# Reading mutations at the interface of a Nocardia PepSY domain-containing protein

The target is a PepSY domain-containing protein from Nocardia, and the binder is a 93-residue minibinder.

Target: MLIVGLVVVILALTRNSGSHTAAPVPPTPPLSAALSCPSRVDGAVTIGNGAGGTDSGTAAILGFQHGFYSERSGAVARSFVAPDAANVSTPEIIQKAIDEQIPRGTTYCLRVEQLAGDRYNVDLTEHRPDGTTTVYRQQVSTVVRDNKNLIYAINER

Starting binder: DEELEEMLRALERYFRDRKDVRRLLRKLRRVVRKLERADNDEEKVAIQSEILDEKQEFRRLVADGRLTAEEAELFKAFFRRLFRVAGMFPSIQ

Predicted starting complex, target first:
Amino acid sequence: MLIVGLVVVILALTRNSGSHTAAPVPPTPPLSAALSCPSRVDGAVTIGNGAGGTDSGTAAILGFQHGFYSERSGAVARSFVAPDAANVSTPEIIQKAIDEQIPRGTTYCLRVEQLAGDRYNVDLTEHRPDGTTTVYRQQVSTVVRDNKNLIYAINER
Amino acid sequence: DEELEEMLRALERYFRDRKDVRRLLRKLRRVVRKLERADNDEEKVAIQSEILDEKQEFRRLVADGRLTAEEAELFKAFFRRLFRVAGMFPSIQ
Repeated sequence: MLIVGLVVVILALTRNSGSHTAAPVPPTPPLSAALSCPSRVDGAVTIGNGAGGTDSGTAAILGFQHGFYSERSGAVARSFVAPDAANVSTPEIIQKAIDEQIPRGTTYCLRVEQLAGDRYNVDLTEHRPDGTTTVYRQQVSTVVRDNKNLIYAINER
Repeated sequence: DEELEEMLRALERYFRDRKDVRRLLRKLRRVVRKLERADNDEEKVAIQSEILDEKQEFRRLVADGRLTAEEAELFKAFFRRLFRVAGMFPSIQ
């Protein structure tokens, strides 16, 4: 009887500490977990979401998407694209798309497969904070301009 | 572009009784006509900005549950073609 009475008092105290007039300060629940993207190179296939560069066509593809998703900069993303590329928007239009359509906390992973020379199959997996995952399948071509490998065309495959 | 025009006509027929969707389709019709007439970079950039505004309106309809998954796929196919014709890269969805 005394032990049962003590348990009831403890439960009542814990319930009362959650009274309906208290200002809630709990942290927002975490959004969907980030997409796992371990860096890997296996023959002609590169998997990753790193910053890239211009030393190869694969590096330019990585750099474009890192500029888009991680740096969220149309100017940085566009810097990996040839000036004369026909189907890639201006830095300002890319920036608008980033700002308006890509929620912060969006993660991504690339699978870049080099085909022959300057052609690549790219699988871009995008994971949004609301839990949505989309795979974009692309064929990308690259060119060399001023000793830089740059994207020349991005097409859906 | 004949495929883009065919897709837009199909959307216009499918949604003719949906006032909330018809507003978006009228804007998309205007954009397609502008693309046919554009002859300089300033016009093309302005049209690309309009396409992004219309894409955002489409995304809002999806988020509000105003389109079924199947209906949304029709629009996604149209936007993929529209982006290609407008010279925008395909991964802007």

Every structure and every effect on binding described here comes from a computer model; nothing has been tested in an assay.

## Pro90Ser/Ser91Asn

The first mutant changes two neighbors in the binder's C-terminal loop, with the starting design as the current lead. It is predicted to improve binding. Pro90 packs against the target's Ile154, while Ser91 makes only slight contact with Tyr136 and Gln138. In the mutant, Ser90 touches those two residues lightly, but Asn91 hydrogen-bonds to Gln65 and Gln138, packs on Phe68, and makes a backbone hydrogen bond to Tyr136. The binder's Phe89 also shifts its packing from Ile154 to the target's Ser89 and Ile94. A likely reason is that asparagine's polar amide suits this partly polar patch better than a small serine, though the two mutations are not separated. Both are carried forward.

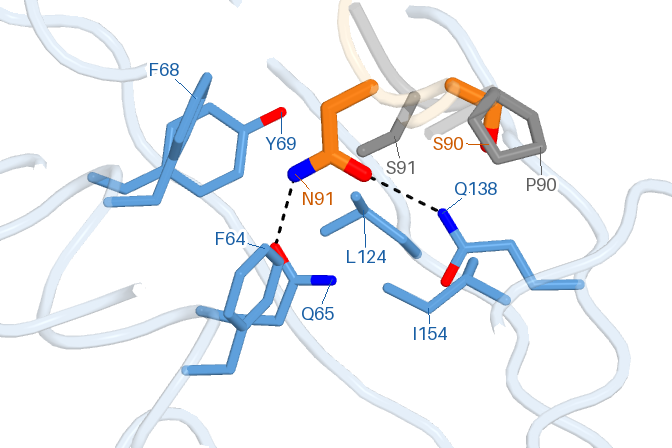
Pro90Ser and Ser91Asn near the target's Phe64, Gln65, Phe68, Tyr69, Leu124, Gln138 and Ile154, with the old side chains in gray, the new ones in orange and the target's residues in blue. Dashes in these pictures mark polar contacts in a single prediction; a bond that most other predictions lack is treated as absent in the text.

## Tyr14Glu/Gln56Val

The next mutant pairs a change in helix 1 with one in helix 3. It is favored by the calculation over the current lead. Position 14 has no steady contact with the target, either as tyrosine or as glutamate. Position 56 lies at the edge of the interface, where glutamine and valine alike make only light contact with Glu100 and Gln101. Elsewhere, the binder's Phe89 gives up its packing on the target's Ser89. These contacts do not explain the gain, and neither mutation can be credited alone. Both join the current lead.

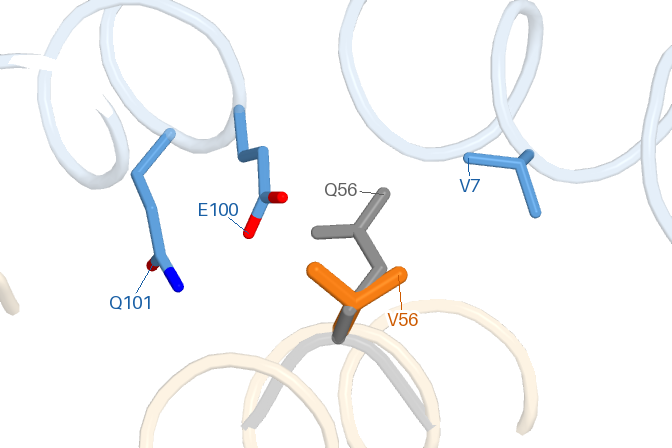
Gln56Val beside the target's Val7, Glu100 and Gln101, with the old binder laid onto the new pose.

## Lys76Ala/Gln93His

Here a helix 4 lysine becomes alanine, and the binder's last residue, Gln93, becomes histidine. The mutant is expected to be a weaker binder than the current lead. Position 76 has no steady target contact before or after. Gln93 hydrogen-bonds to Thr134 and packs on Tyr136; His93 keeps the packing but not the hydrogen bond, and the modelled pose shifts. The lost polar contact may contribute, but the current lead stays as it was.

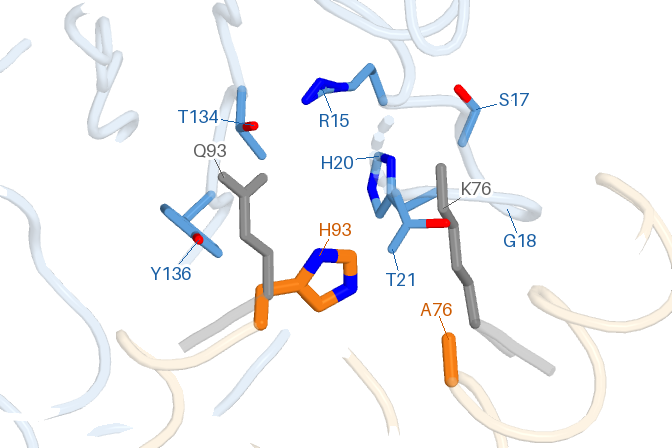
Gln93His and Lys76Ala, drawn with the target's Arg15, Ser17, Gly18, His20, Thr21, Thr134 and Tyr136.

## Arg60Phe/Gln93Ala

Position 93 changes again, this time to alanine, alongside Arg60Phe in helix 3. The mutant is a poorer predicted binder, and the current lead is kept. Neither side chain at position 60 contacts the target steadily. Ala93 still packs on Tyr136 and gains a backbone hydrogen bond to it, but the hydrogen bond to Thr134 is gone. Alanine has no polar side-chain group to replace the one lost, which may matter here. An effect of putting a large hydrophobic residue at position 60 cannot be excluded.

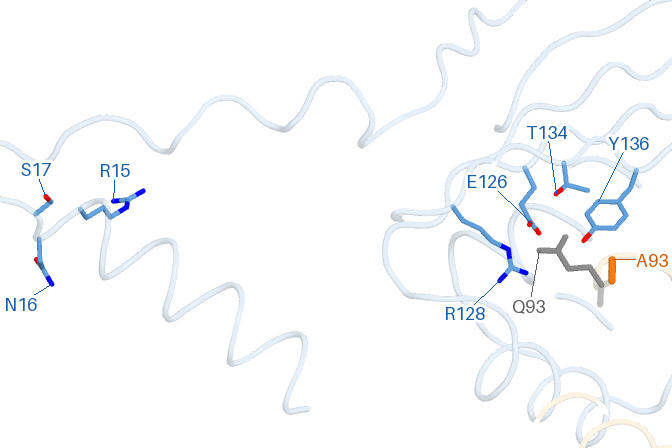
Gln93Ala near the target's Arg15, Asn16, Ser17, Glu126, Arg128, Thr134 and Tyr136.

## Ser49Tyr/Ala63Leu

Both mutations in this mutant enlarge side chains in helix 3. It is strongly disfavored by the calculation, so neither is kept. Ser49 packs on the target's Lys96. Tyr49 retains that contact and adds packing on Ile93, while position 63 has no steady target contact in either form. More packing therefore does not mean a better prediction. The bulky tyrosine may fit poorly where a small serine sat, but the larger residue at 63 could also be responsible.

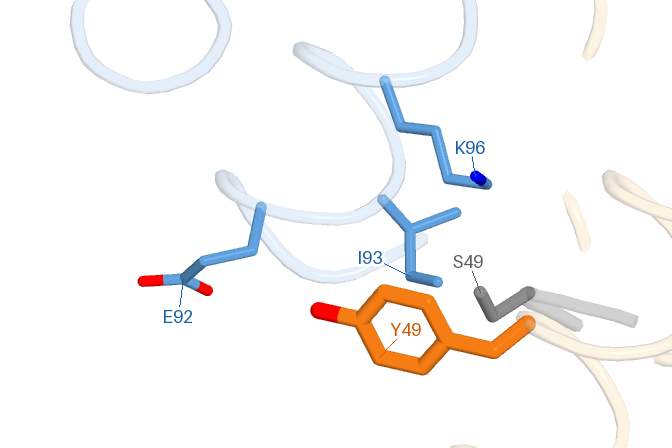
Ser49Tyr against the target's Glu92, Ile93 and Lys96.

## Arg59Lys/Gln93Asp

This mutant swaps one positive residue for another in helix 3 and gives the C-terminal residue a negative side chain. It is predicted to be much more harmful than helpful, a large step down from the current lead, which is retained. In that lead, Arg59 sits near the target's Arg128, a pairing of like charges, while Gln93 contacts Thr134 and Tyr136. The model does not place the mutant reliably, so its new contacts cannot be read and the cause stays open.

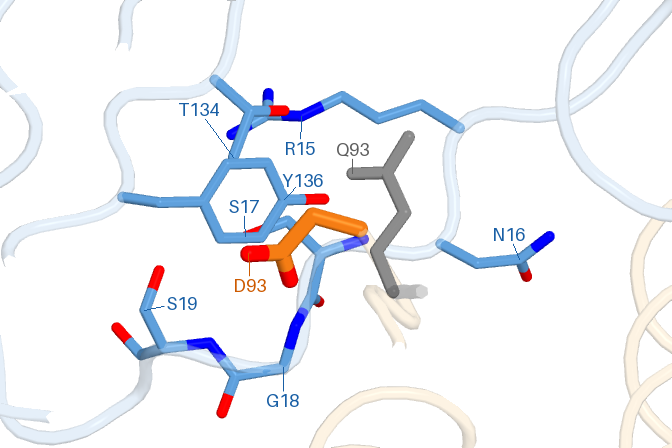
Gln93Asp laid onto the earlier design's pose, with the target's Arg15, Asn16, Ser17, Gly18, Ser19, Thr134 and Tyr136.

## Gln48Asn/Lys55Arg

Two conservative changes in helix 3 come next: a shorter amide at 48 and a different positive side chain at 55. Together they are predicted to impair binding, and the current lead is unchanged. Gln48 hydrogen-bonds to the target's Ser89 and packs on Ile93; Asn48 keeps only the packing. Arg55, by contrast, turns Lys55's light touch on Gln101 into packing and a hydrogen bond, and the binder's Val56 also packs on Gln101. Asparagine's shorter reach may explain the loss at 48, which the gains around Gln101 do not appear to offset.

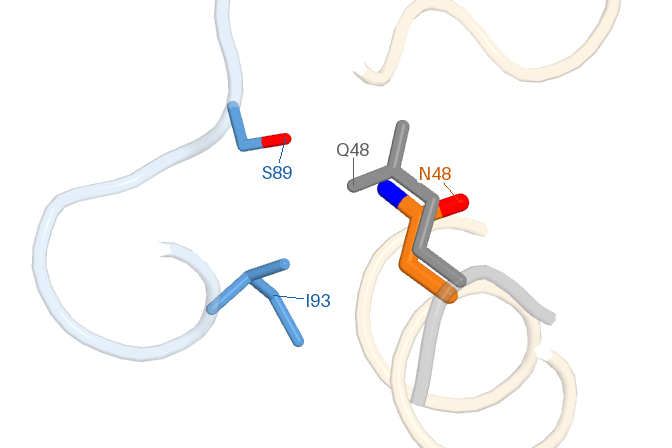
Gln48Asn beside the target's Ser89 and Ile93.

## Val45Phe/Ala77Val

One mutation places an aromatic ring at position 45 in helix 3; the other slightly enlarges a helix 4 residue. The mutant is expected to be a far weaker binder than the current lead and is set aside. Val45 packs on the target's Ile93, whereas Phe45 packs on Thr90 instead. The pose shifts, and Arg59 no longer sits near Arg128. Phenylalanine may be too large for the valine's place, though Ala77Val, which has no steady target contact, could also disturb the binder.

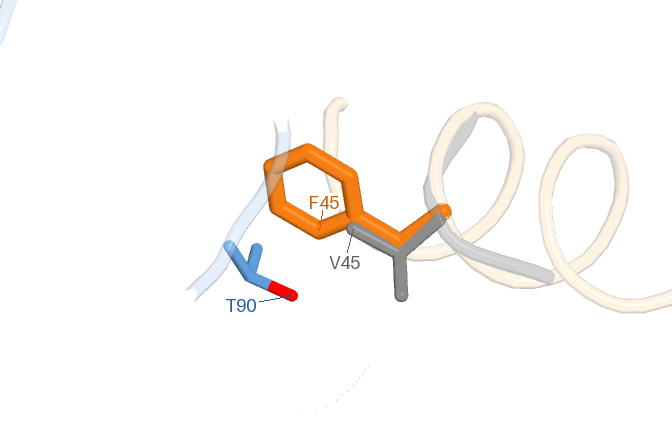
Val45Phe near the target's Thr90, with the old binder laid onto the new pose.

## Arg60Lys/Gly87Ile

This pair keeps a positive charge at position 60 and puts a branched hydrophobic side chain at loop position 87. The calculation disfavors it, leaving the current lead in place. Position 60 again has no steady target contact. Gly87 lightly touches the target's Ala86, Asn87, Val88 and Ser89, while Ile87 packs on Asn87 and the pose shifts. Glycine has no side chain beyond a hydrogen, so the added bulk may be hard to accommodate, even though it creates a contact.

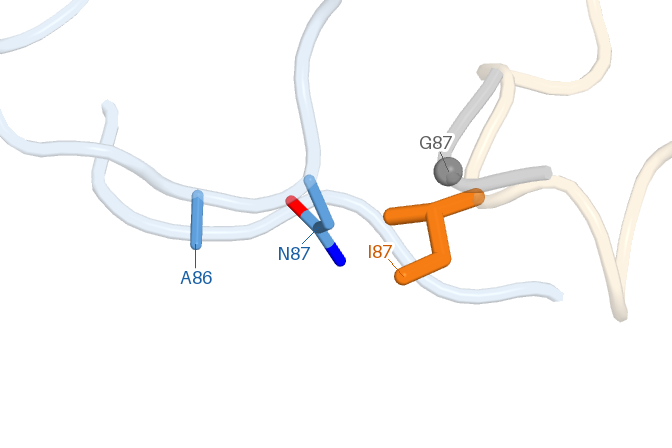
Gly87Ile with the target's Ala86 and Asn87.

## Ser49Asp/Ala63Gly

Positions 49 and 63 return, now as aspartate and glycine. This mutant is a much poorer predicted binder, and the current lead stands. On paper the contacts improve: Asp49 still packs on Lys96 and adds a salt bridge with it. Yet the pose shifts, and a new pair of opposite charges is evidently not enough. Glycine tends to loosen helices, so Ala63Gly may weaken helix 3, but the two effects cannot be told apart.

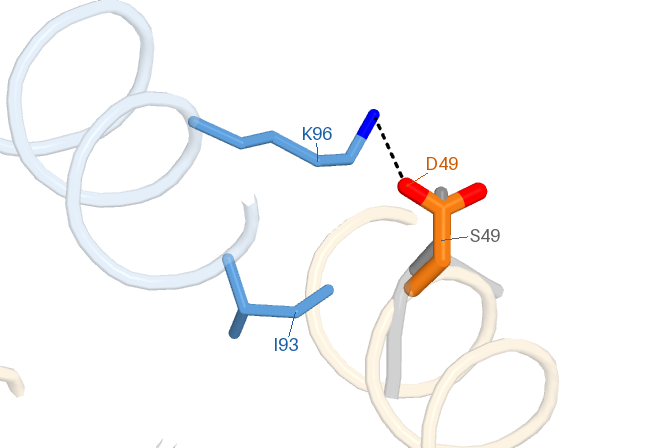
Ser49Asp beside the target's Ile93 and Lys96.

## Phe89Ile/Asn91Gln

Two loop residues that contact the target change together, one losing its aromatic ring and the other gaining length. The mutant is predicted to be harmless, about level with the current lead, which is not replaced. Phe89 packs on Phe64, Phe68 and Ile154; Ile89 packs on Phe64, Val88 and Ile154. Gln91 keeps Asn91's hydrogen bonds to Gln65 and Gln138, but exchanges packing on Phe68 and the backbone hydrogen bond to Tyr136 for packing on Leu124 and Tyr136. Similar chemistry at both positions may let the shifted pose compensate.

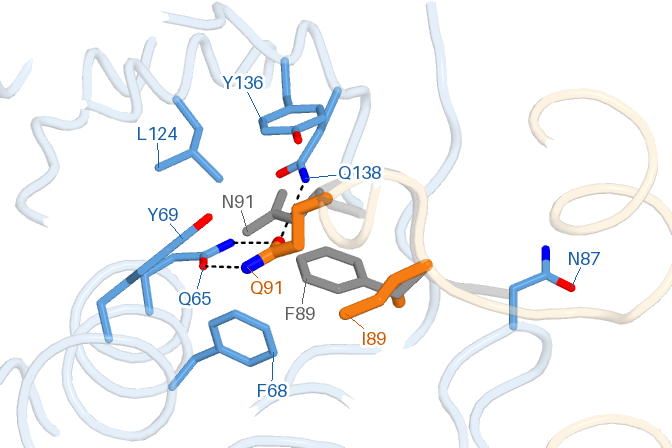
Asn91Gln and Phe89Ile around the target's Gln65, Phe68, Tyr69, Asn87, Leu124, Tyr136 and Gln138.

## Lys55Tyr/Arg59His

Both mutations here replace long, positive helix 3 side chains with aromatic ones. The mutant is predicted to impair binding severely, so the current lead remains. Tyr55 touches Gln101 as lightly as Lys55 does. His59 also touches Gln101 lightly and no longer places a like charge near Arg128. The pose shifts, and the binder's Phe89 loses its packing on Phe68. Relieving an apparent repulsion has not helped, and the listed contacts only partly account for so large a drop.

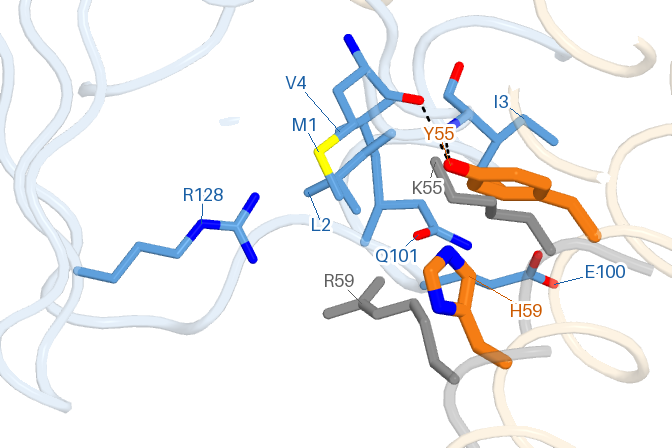
Arg59His and Lys55Tyr near the target's Met1, Leu2, Ile3, Val4, Glu100, Gln101 and Arg128.

## Leu74Thr/Phe89Val

Position 89 is trimmed further, to valine, while a helix 4 leucine becomes threonine. The result is a weaker predicted binder than the current lead, which is kept. Phe89's packing on Phe64, Phe68 and Ile154 gives way to packing on Val88 alone. Around it, Asn91 packs on Leu124 and Tyr136 but loses its hydrogen bonds to Tyr136 and Gln138, and Ile92 trades Gln101 for Phe68. Valine's smaller surface may cover this hydrophobic patch less well, although Leu74Thr could also contribute from outside the interface.

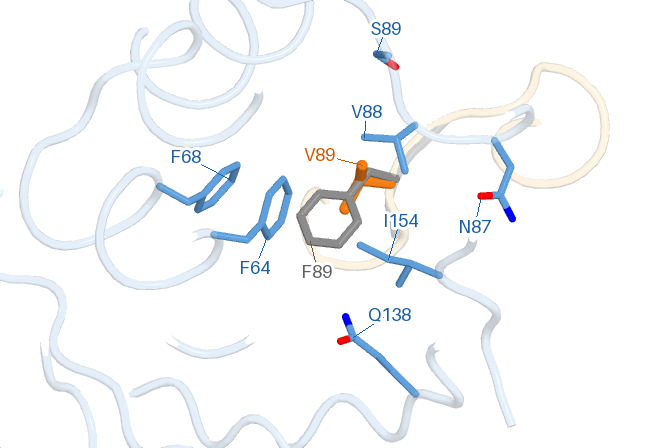
Phe89Val with the target's Phe64, Phe68, Asn87, Val88, Ser89, Gln138 and Ile154.

## Lys55Ser/Gly87Thr

A shortened side chain at 55 is combined with a branched polar one at 87. The calculation strongly disfavors the mutant, and neither mutation is adopted. Ser55 still makes slight contact with Gln101. Thr87 still touches Ala86, Asn87 and Val88 but not the target's Ser89. The pose shifts, moving Arg59 away from Arg128. As with isoleucine, added bulk at Gly87 may be poorly tolerated, but the loss of Lys55's charge is an equally open explanation.

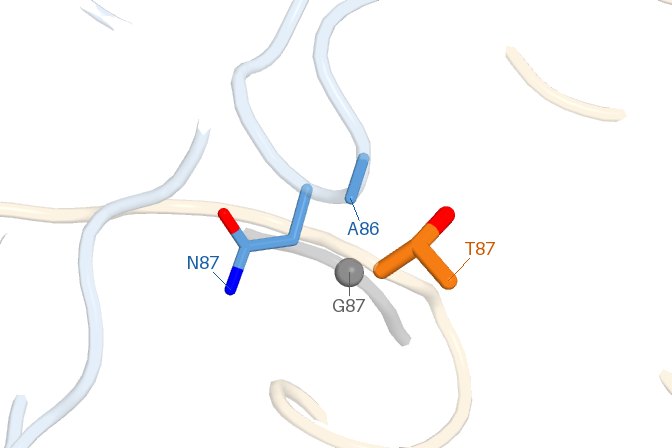
Gly87Thr beside the target's Ala86 and Asn87.

## Glu73Arg/Met88Gln

One mutation reverses a charge in helix 4, and the other makes loop residue 88 polar. The mutant is a poorer predicted binder, and the current lead holds. Position 73 has no steady target contact in either form. Met88 lightly touches Asn87 and Ser89 of the target; Gln88 does the same and also reaches Ile93. With contacts this similar, the shifted pose is the only visible clue, and it does not identify a cause.

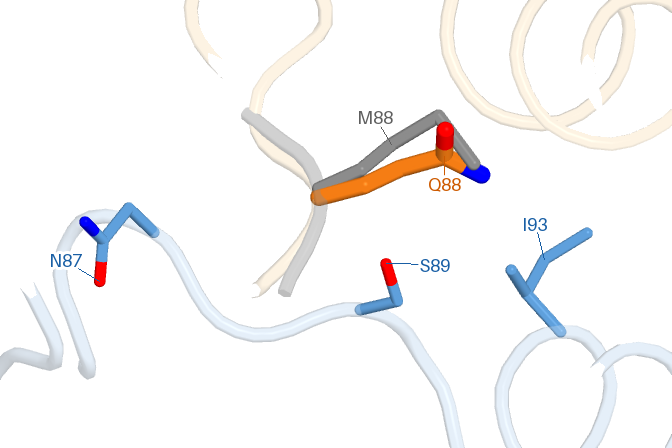
Met88Gln near the target's Asn87, Ser89 and Ile93.

## Arg59Lys/Arg84Trp

Arg59Lys is tried again, now with a helix 4 arginine changed to tryptophan. This mutant is predicted to be harmful relative to the current lead, which is retained. Lys59 stays near Arg128 and gains a hydrogen bond to Gln101. At position 84, the salt bridge with the target's Glu156 disappears, and Trp84 has no steady target contact. Losing that charge pairing is a plausible reason, since tryptophan cannot replace it, but Arg59Lys and the shifted pose may also play a part.

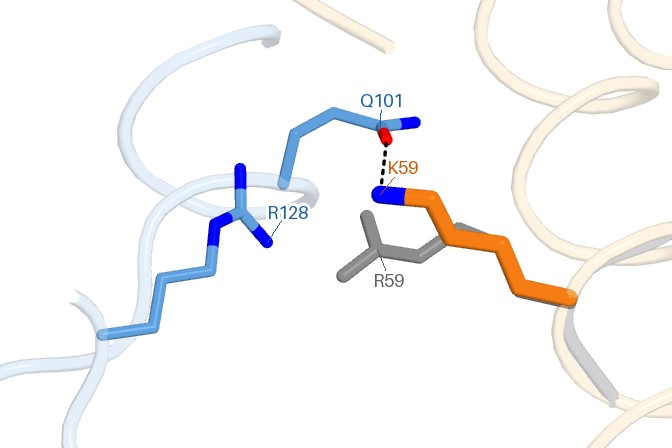
Arg59Lys near the target's Gln101 and Arg128, with the old binder laid onto the new pose.

## Lys55Ile/Gln93Val

The last mutant makes two polar positions hydrophobic. It is expected to bind about as well as the current lead, so the lead does not change. Ile55 packs on Gln101, which Lys55 only touches lightly. Val93 loses the hydrogen bond to Thr134 and retains just a light contact with Tyr136. The gain at one position may balance the loss at the other, but the pair does not show each effect separately.

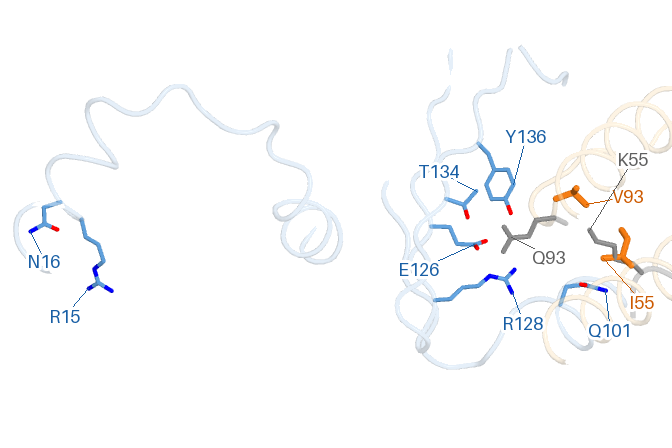
Gln93Val and Lys55Ile with the target's Arg15, Asn16, Gln101, Glu126, Arg128, Thr134 and Tyr136.

## The overall best design

The best design carries Tyr14Glu, Gln56Val, Pro90Ser and Ser91Asn. Its predicted improvement over the starting binder is large, and its interface is modelled with confidence.

Final binder: DEELEEMLRALEREFRDRKDVRRLLRKLRRVVRKLERADNDEEKVAIQSEILDEKVEFRRLVADGRLTAEEAELFKAFFRRLFRVAGMFSNIQ

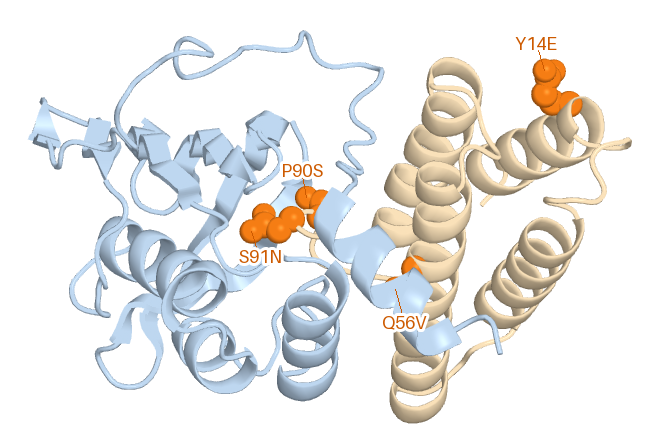
The whole final complex, with the target in pale blue, the binder in pale orange and the side chains that differ from the start as orange spheres.

## What this target wants from a binder

The predictions favor a helix 3 surface that fits closely around the target's Ile93, Lys96, Ala97 and Gln101. Val45 supplies compact hydrophobic packing, Gln48 combines packing with a hydrogen bond to Ser89, and Ser49 is small and uncharged. Larger or charged replacements at 45 and 49 fare much worse, though always with a second mutation present. Leu52 and Asp53 also contact this region, but neither is tested.

On helix 4, Arg80 and Arg84 both form salt bridges with Glu156. Keeping positive charge there looks sensible; only position 84 is tested, and only alongside Arg59Lys.

In the C-terminal loop, the predictions favor a hydrophobic residue at 89 with enough surface to cover Phe64 and Ile154, and an amide at 91 to reach Gln65 and Gln138. Gln93 offers useful contacts with Thr134 and Tyr136, but it is not strictly required, since valine there is tolerated alongside Lys55Ile. Gly87 is best left small, as both bulkier versions are disfavored in their pairs.

The main caution is against counting contacts. Tyrosine or aspartate at 49 adds an interaction, yet both mutants are predicted to be far weaker binders. Fit and a stable pose seem to matter as much as any single new contact, and because every mutant here carries two mutations, testing them singly would be the natural way to settle which one matters.